Side-chain swaps in a nanobody against a bacterial sulfur carrier

The surface covered by this nanobody comprised a patch of strands, the neighboring loops and the C-terminal tail of its target, the bacterial molybdopterin synthase sulfur carrier subunit. Every complex was a computed model, and every binding outcome was predicted from those models rather than measured.

The target sequence: MVTIHLFGMTKMLAGNQGTLSLSLHDGKRVKDLVSVIDAAYPKIGELLQKKKVLVSVNQEIAHEDLEVKDGDEIALLPPFAGGSEGC

The starting nanobody: EVQLVESGGGLVQPGGSLTLSCAASGFAFSLYSMAWYRQAPGKKRELVAAIDWASDNKYMDSVKGRFTISRDNAKNSVYLQMNSLRAEDTAVYYCARLAPVTYEPSSWGQGTLVTVSS

Predicted complex (target, then binder):
Amino acid sequence: MVTIHLFGMTKMLAGNQGTLSLSLHDGKRVKDLVSVIDAAYPKIGELLQKKKVLVSVNQEIAHEDLEVKDGDEIALLPPFAGGSEGC
Amino acid sequence: EVQLVESGGGLVQPGGSLTLSCAASGFAFSLYSMAWYRQAPGKKRELVAAIDWASDNKYMDSVKGRFTISRDNAKNSVYLQMNSLRAEDTAVYYCARLAPVTYEPSSWGQGTLVTVSS
Repeated sequence: MVTIHLFGMTKMLAGNQGTLSLSLHDGKRVKDLVSVIDAAYPKIGELLQKKKVLVSVNQEIAHEDLEVKDGDEIALLPPFAGGSEGC
Repeated sequence: EVQLVESGGGLVQPGGSLTLSCAASGFAFSLYSMAWYRQAPGKKRELVAAIDWASDNKYMDSVKGRFTISRDNAKNSVYLQMNSLRAEDTAVYYCARLAPVTYEPSSWGQGTLVTVSS
């Protein structure tokens, strides 16, 4: 189980949930996480695949091959136009 | 190591223009939000403009319509075009890389001085 923090448009597309808890059955890399998100939330998955939303892990932008672990801080980072309210 | 090097500051008359540049190295520049901050003597450092990886941008109210932030990912550079300069724009201008999620500055340049005076 990994916990993913959502902001702006990604939060809205998840029914205003601020976090998602997902199981990674097929792998533990960022790209595997993106595949699980795409299956459960196709609109969010599309944004991730088109690079309209980025994945951060522990305050760094994550490469697709990065292995995620339990306890990692994972977030979906929309652009400013997509409601990145942390500014 | 992350390096940010500002240039383009100088002395300019009110109403004049300057372009600031920030050359970045040591990180995947195209994936990070960048910002310009400024600090006048005796004042707190304040956000002037920010630009994200999608080239969406934000400005402080007092510079809207006068300043334009831009980036060139091929040159690993961020720019600040400053038009219609006023005495109140006098400050040291700093380039910053913003942390994901929090958007707090995680790295700073050494700054470039802009003086607006008659």

Residues were numbered sequentially along each chain, with no antibody numbering scheme. All swaps were in the binder, and each mutant was built on the running best.

The first mutant was W53->F + N57->K, in CDR2. W53 had rested against target V53, L54, L77, P78 and P79, while N57 grazed target F80. This variant was predicted to perform far better than the start, and both swaps were carried forward. F53 kept target L54, P78 and P79 and added K52, while K57 stayed peripheral. The smaller ring may have fitted better beside the prolines, though neither swap was tested alone.

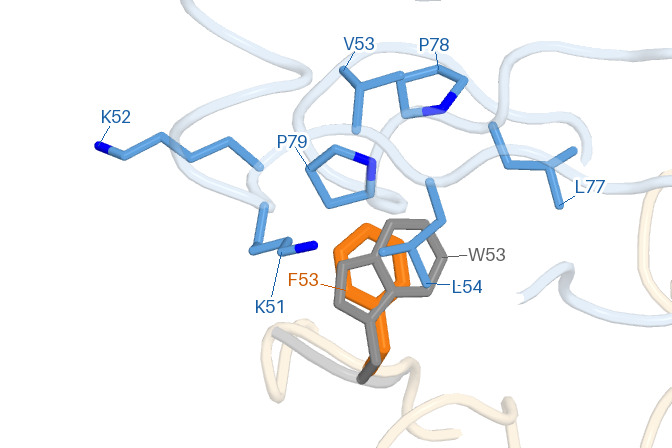
W53->F near target K52, L54, P78 and P79, with the old side chain gray, the new one orange and target residues blue. In every panel, a dashed line is a polar contact in that particular model; the text follows the consensus of the predictions, so the two can differ.

In Y32->V + R97->I, the tyrosine had hydrogen-bonded to target E60 and the I61 backbone, and the arginine had formed a salt bridge with E60. The swaps yielded a far looser predicted binder. No reliable pose emerged, plausibly because two aliphatic side chains left that acidic group without its polar partners.

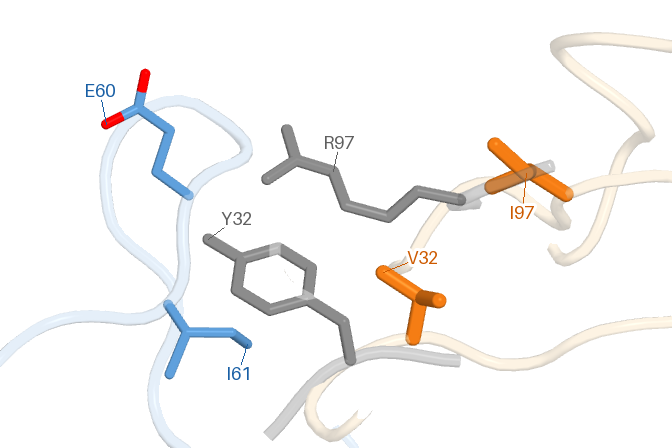
Y32->V + R97->I beside target E60 and I61.

Next came D56->F + Y103->R. D56 had touched target F80 and hydrogen-bonded to the A81 backbone, while Y103 lay against target F80, S84 and E85, hydrogen-bonding to S84. Predicted engagement waned sharply. F56 met target P79 and A81, and R103 reached target F80 and the P78 backbone. Its new hydrogen bond there apparently could not replace the original bonds to the tail.

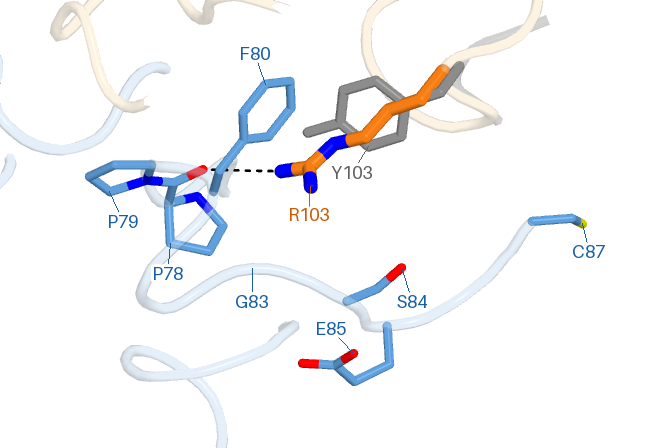
Y103->R among target P78, F80, S84 and E85.

D56->N + Y103->L changed the same partners of target A81 and S84. In the model, it performed far worse than the running best. Both new residues touched only target F80. Even asparagine, so close to aspartate in shape, lost the backbone bond, hinting that the carboxylate mattered, although the leucine could also have explained the decline.

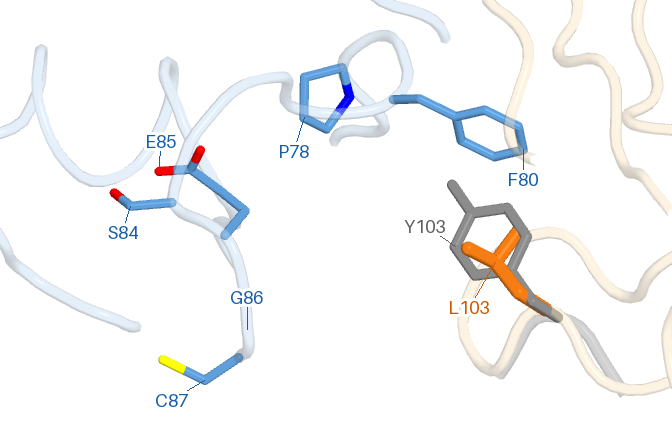
Y103->L near target F80, S84 and E85.

D56->M + Y103->A replaced those two hydrogen-bonding residues with nonpolar ones. It yielded a much looser computed binder. M56 retained contact with target F80, but A103 merely brushed target G83, so the tail probably lost both polar anchoring and a broad surface to lie on.

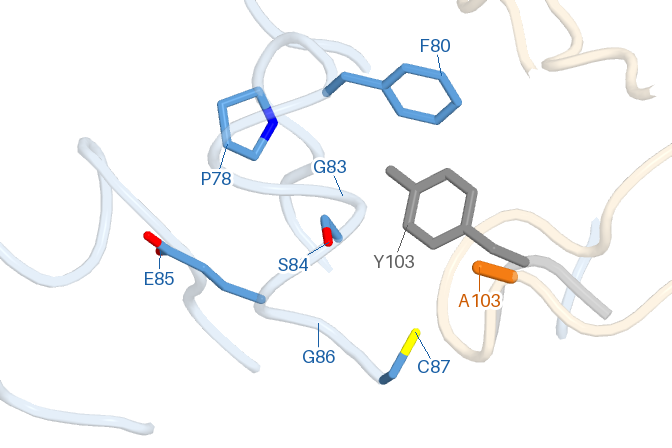
Y103->A near target F80, G83, S84 and E85.

R97->Y + P100->N altered CDR3, where R97 had paired with target E60 and P100 had nestled among target S56, Q59, E60, I61 and L77. Modelled engagement fell steeply, and the binder could not be placed with confidence. Losing the positive charge, the rigid proline ring or both might have been responsible.

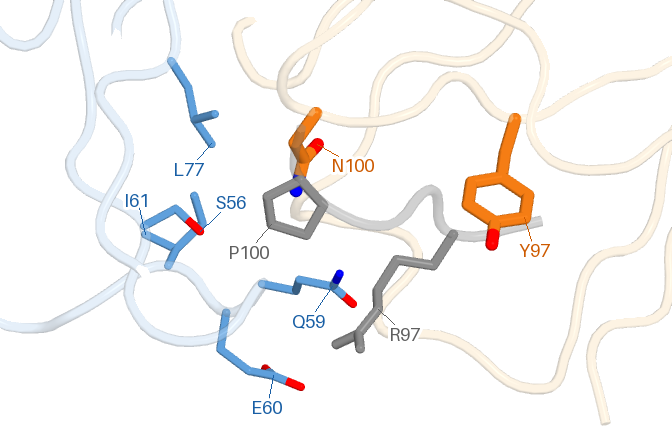
R97->Y + P100->N by target S56, Q59, E60 and I61.

D52->W + P100->Y changed that proline along with D52, which had touched target P79 and F80 and hydrogen-bonded to the F80 backbone. The mutant was predicted to perform far worse than the running best. Its pose was uncertain, but large rings could have crowded both sites, and tryptophan lacked aspartate's hydrogen-bond acceptors.

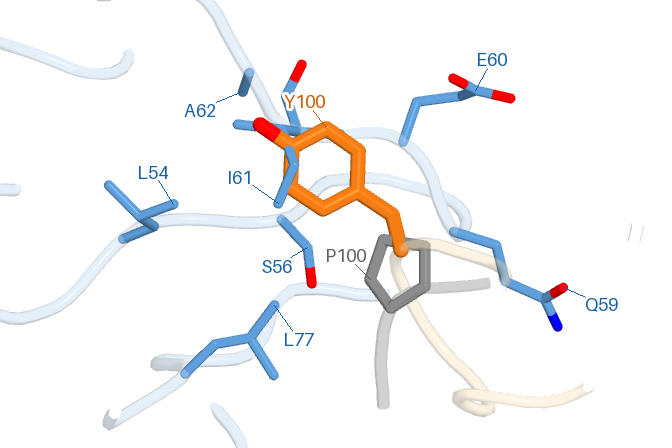
P100->Y laid onto the earlier design's pose, near target S56, Q59, I61 and L77.

In V101->M + Y103->F, the valine had touched target F7 and L77, and the tyrosine had bonded to target S84. The pair yielded a looser predicted binder. M101 reached target H5, F7, E73 and A75, F103 lay along target F80 and S84 through G86, and binder K58 gained target C87. The wider contact did not help, perhaps because the S84 hydrogen bond disappeared with the hydroxyl.

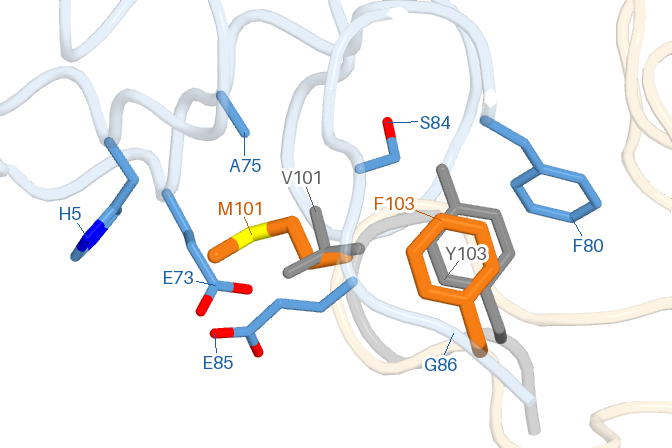
V101->M + Y103->F with target H5, E73, A75, F80 and S84.

D56->Y + A99->G replaced the aspartate holding target F80 and A81 and an alanine that skimmed target Q59. Predicted engagement weakened greatly, with no dependable pose. The loss of the aspartate's backbone bond was a possible cause, as was extra flexibility from glycine in CDR3.

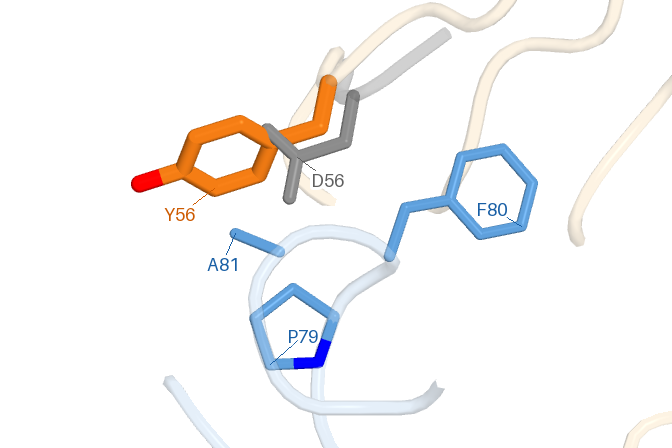
D56->Y beside target P79, F80 and A81.

S33->V + A99->Y involved two residues that had scarcely reached the target, S33 at its F80 and A99 at its Q59. This mutant was predicted to perform better than the running best and took its place. V33 now pressed against target F80, and Y99 against target Q59. Binder K58 also gained target C87, while binder Y103 lost target F80. The larger side chains probably filled spare room while leaving the existing hydrogen bonds intact.

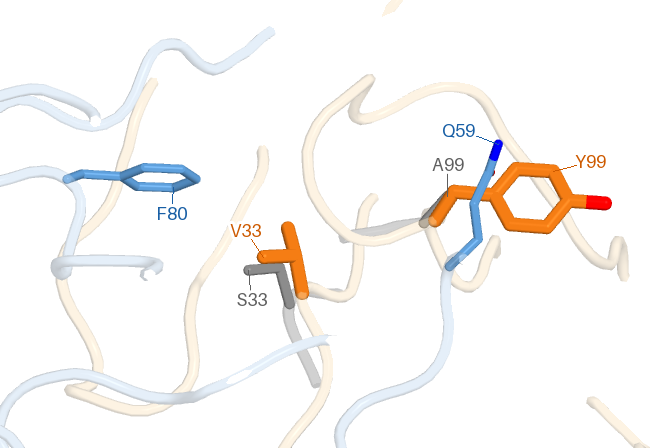
S33->V + A99->Y with target Q59 and F80.

On that background came D56->F + Y99->R, at the contacts with the target's A81 backbone and Q59. The swaps yielded a far looser modelled binder. F56 covered target P79, F80 and A81 without a hydrogen bond, and R99 hardly met Q59. Binder A54 also lost target P79, and binder Y103 lost target S84, suggesting a disturbance that spread along the tail.

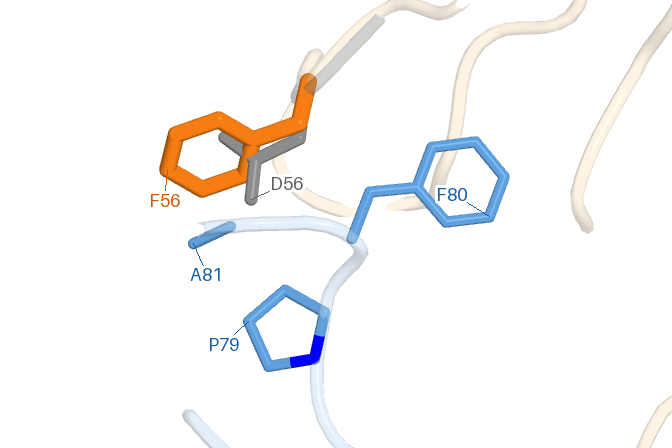
D56->F against target P79, F80 and A81.

In K58->R + Y99->G, the lysine had rested on target F80 and C87, and the tyrosine on target Q59. Computed engagement dropped markedly. R58 stayed on F80 and bonded to its backbone but lost C87, while G99 made no lasting contact. Keeping the positive charge seemingly could not offset the lost packing.

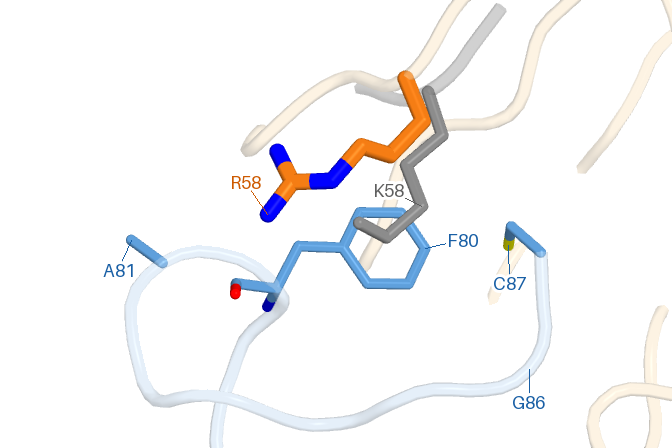
K58->R near target F80, A81, G86 and C87.

D52->V + K58->I changed two neighbors of target F80, the aspartate that bonded to its backbone and the lysine that also reached target C87. The variant performed far worse than the running best in the prediction. No trustworthy pose was found, which suggested that hydrophobic side chains alone could not satisfy this stretch, with its polar backbone.

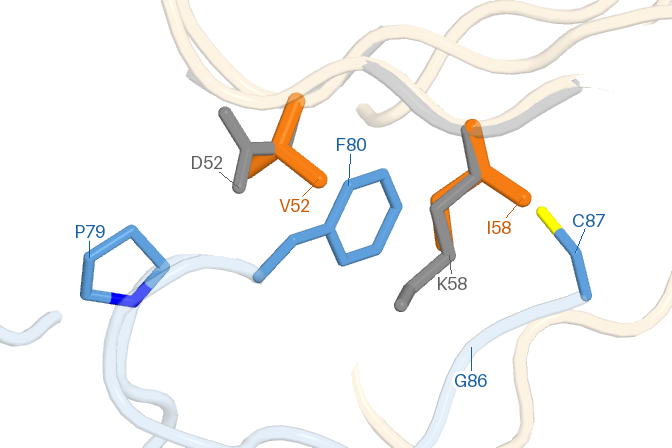
D52->V + K58->I laid onto the earlier design's pose, near target P79, F80 and C87.

A54->G + K58->A shortened side chains that had touched target P79 and target F80 and C87, respectively. It yielded a much looser predicted binder, whose placement was unresolved. Trimming both probably removed support for the tail, and glycine may have made CDR2 more mobile.

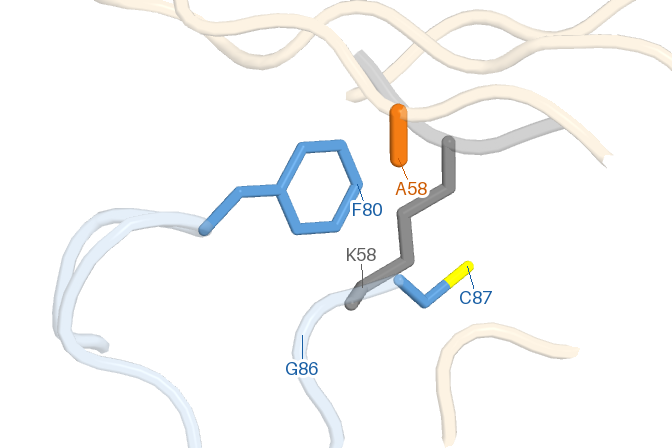
K58->A beside target F80, G86 and C87.

Y99->A + Y103->G exchanged one tyrosine lying on target Q59 and another lying along target S84, E85 and G86. Predicted engagement waned severely. A99 only grazed Q59, G103 had no stable contact, and binder K58 lost target C87. The small residues presumably could not span the gaps that the rings had filled.

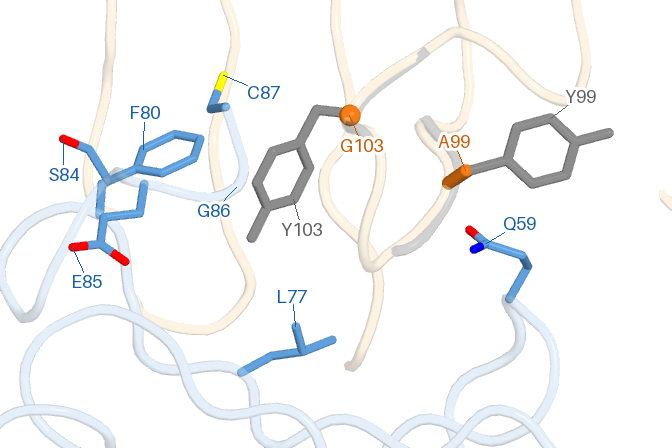
Y99->A + Y103->G with target Q59, S84, E85 and G86.

In L31->W + I51->Y, the leucine had sat against target L54 and I61, while the isoleucine lightly touched target F80. The mutant was predicted to perform far worse than the running best. Without a credible pose, contacts could not explain this, although the added bulk might have crowded the interface or distorted the binder.

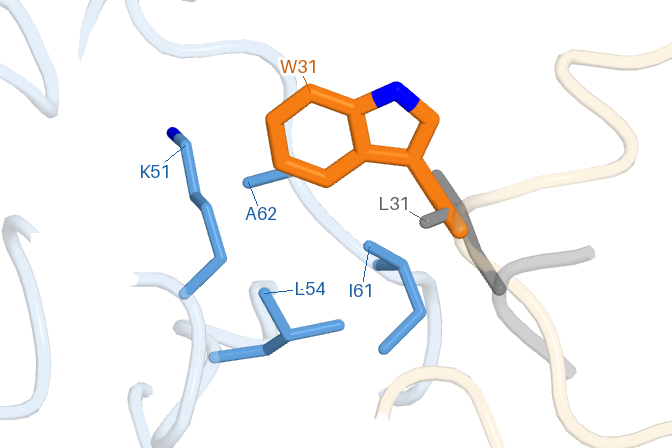
L31->W near target K51, L54, I61 and A62.

V33->A + P100->A changed the valine on target F80 and the proline on target S56, Q59, E60 and I61. It yielded a predicted binder roughly equivalent to the running best, which was retained. A33 lost steady contact, but A100 touched target Q59 and made a backbone-to-backbone hydrogen bond with it. Binder T102 also bonded to Q59, and binder Y103 regained target F80. Replacing proline freed a backbone NH, and the new bonds may have balanced the lost packing.

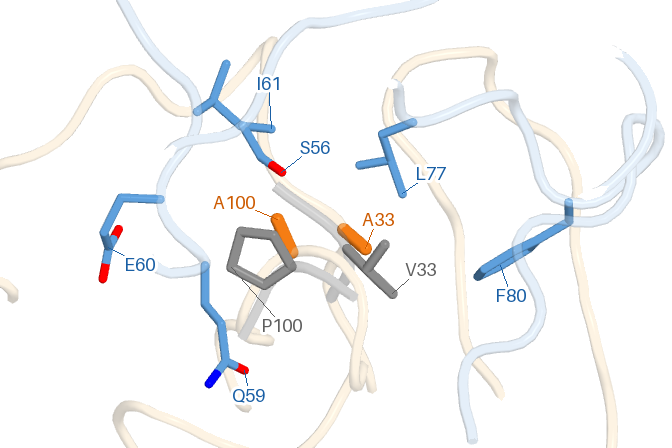
V33->A + P100->A with target S56, Q59, I61 and F80.

The best design overall thus carried S33->V + W53->F + N57->K + A99->Y. It was predicted to bind far better than the start, with a confidently modelled interface.

Its sequence: EVQLVESGGGLVQPGGSLTLSCAASGFAFSLYVMAWYRQAPGKKRELVAAIDFASDKKYMDSVKGRFTISRDNAKNSVYLQMNSLRAEDTAVYYCARLYPVTYEPSSWGQGTLVTVSS

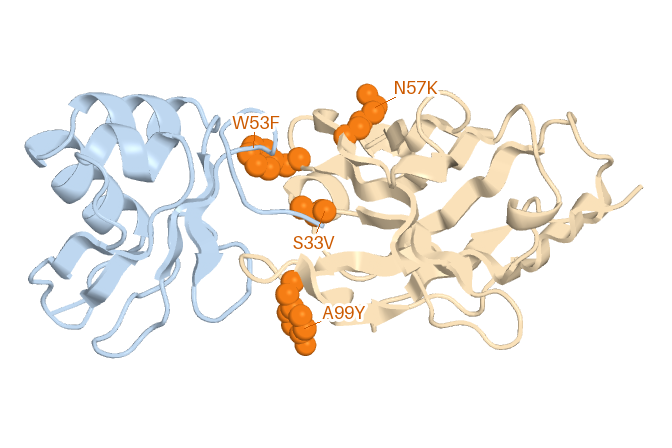
The whole final complex, with the target pale blue, the binder pale orange and side chains differing from the start as orange spheres.

What the predictions favored was a binder that surrounded target F80 while hydrogen-bonding to the tail around it. Binder D52 and D56 supplied short, acidic acceptors for the target's F80 and A81 backbone, and binder Y103 offered a ring and a hydroxyl at target S84. Small nonpolar residues at binder 33, 50 and 54 and the long K58 completed the packing around target P79, F80 and C87. At binder 53, the preferred design had phenylalanine rather than tryptophan, accompanied by K57.

Across the rest of the site, the models favored moderate hydrophobic side chains at binder 31 and 101, facing target L54 and I61 and target F7, respectively, and tyrosines at binder 32 and 99 for target E60 and Q59. Binder R97 was best left alone, although its salt bridge was absent from the final model, and binder 33 and 100 tolerated alanine together. Because every swap came in a pair, these individual preferences remained inferences. The changes to avoid were those that traded the tail's hydrogen bonds for nonpolar contact, stripped away supporting side chains, or put large rings at already occupied positions such as binder 31, 52, 56 and 100.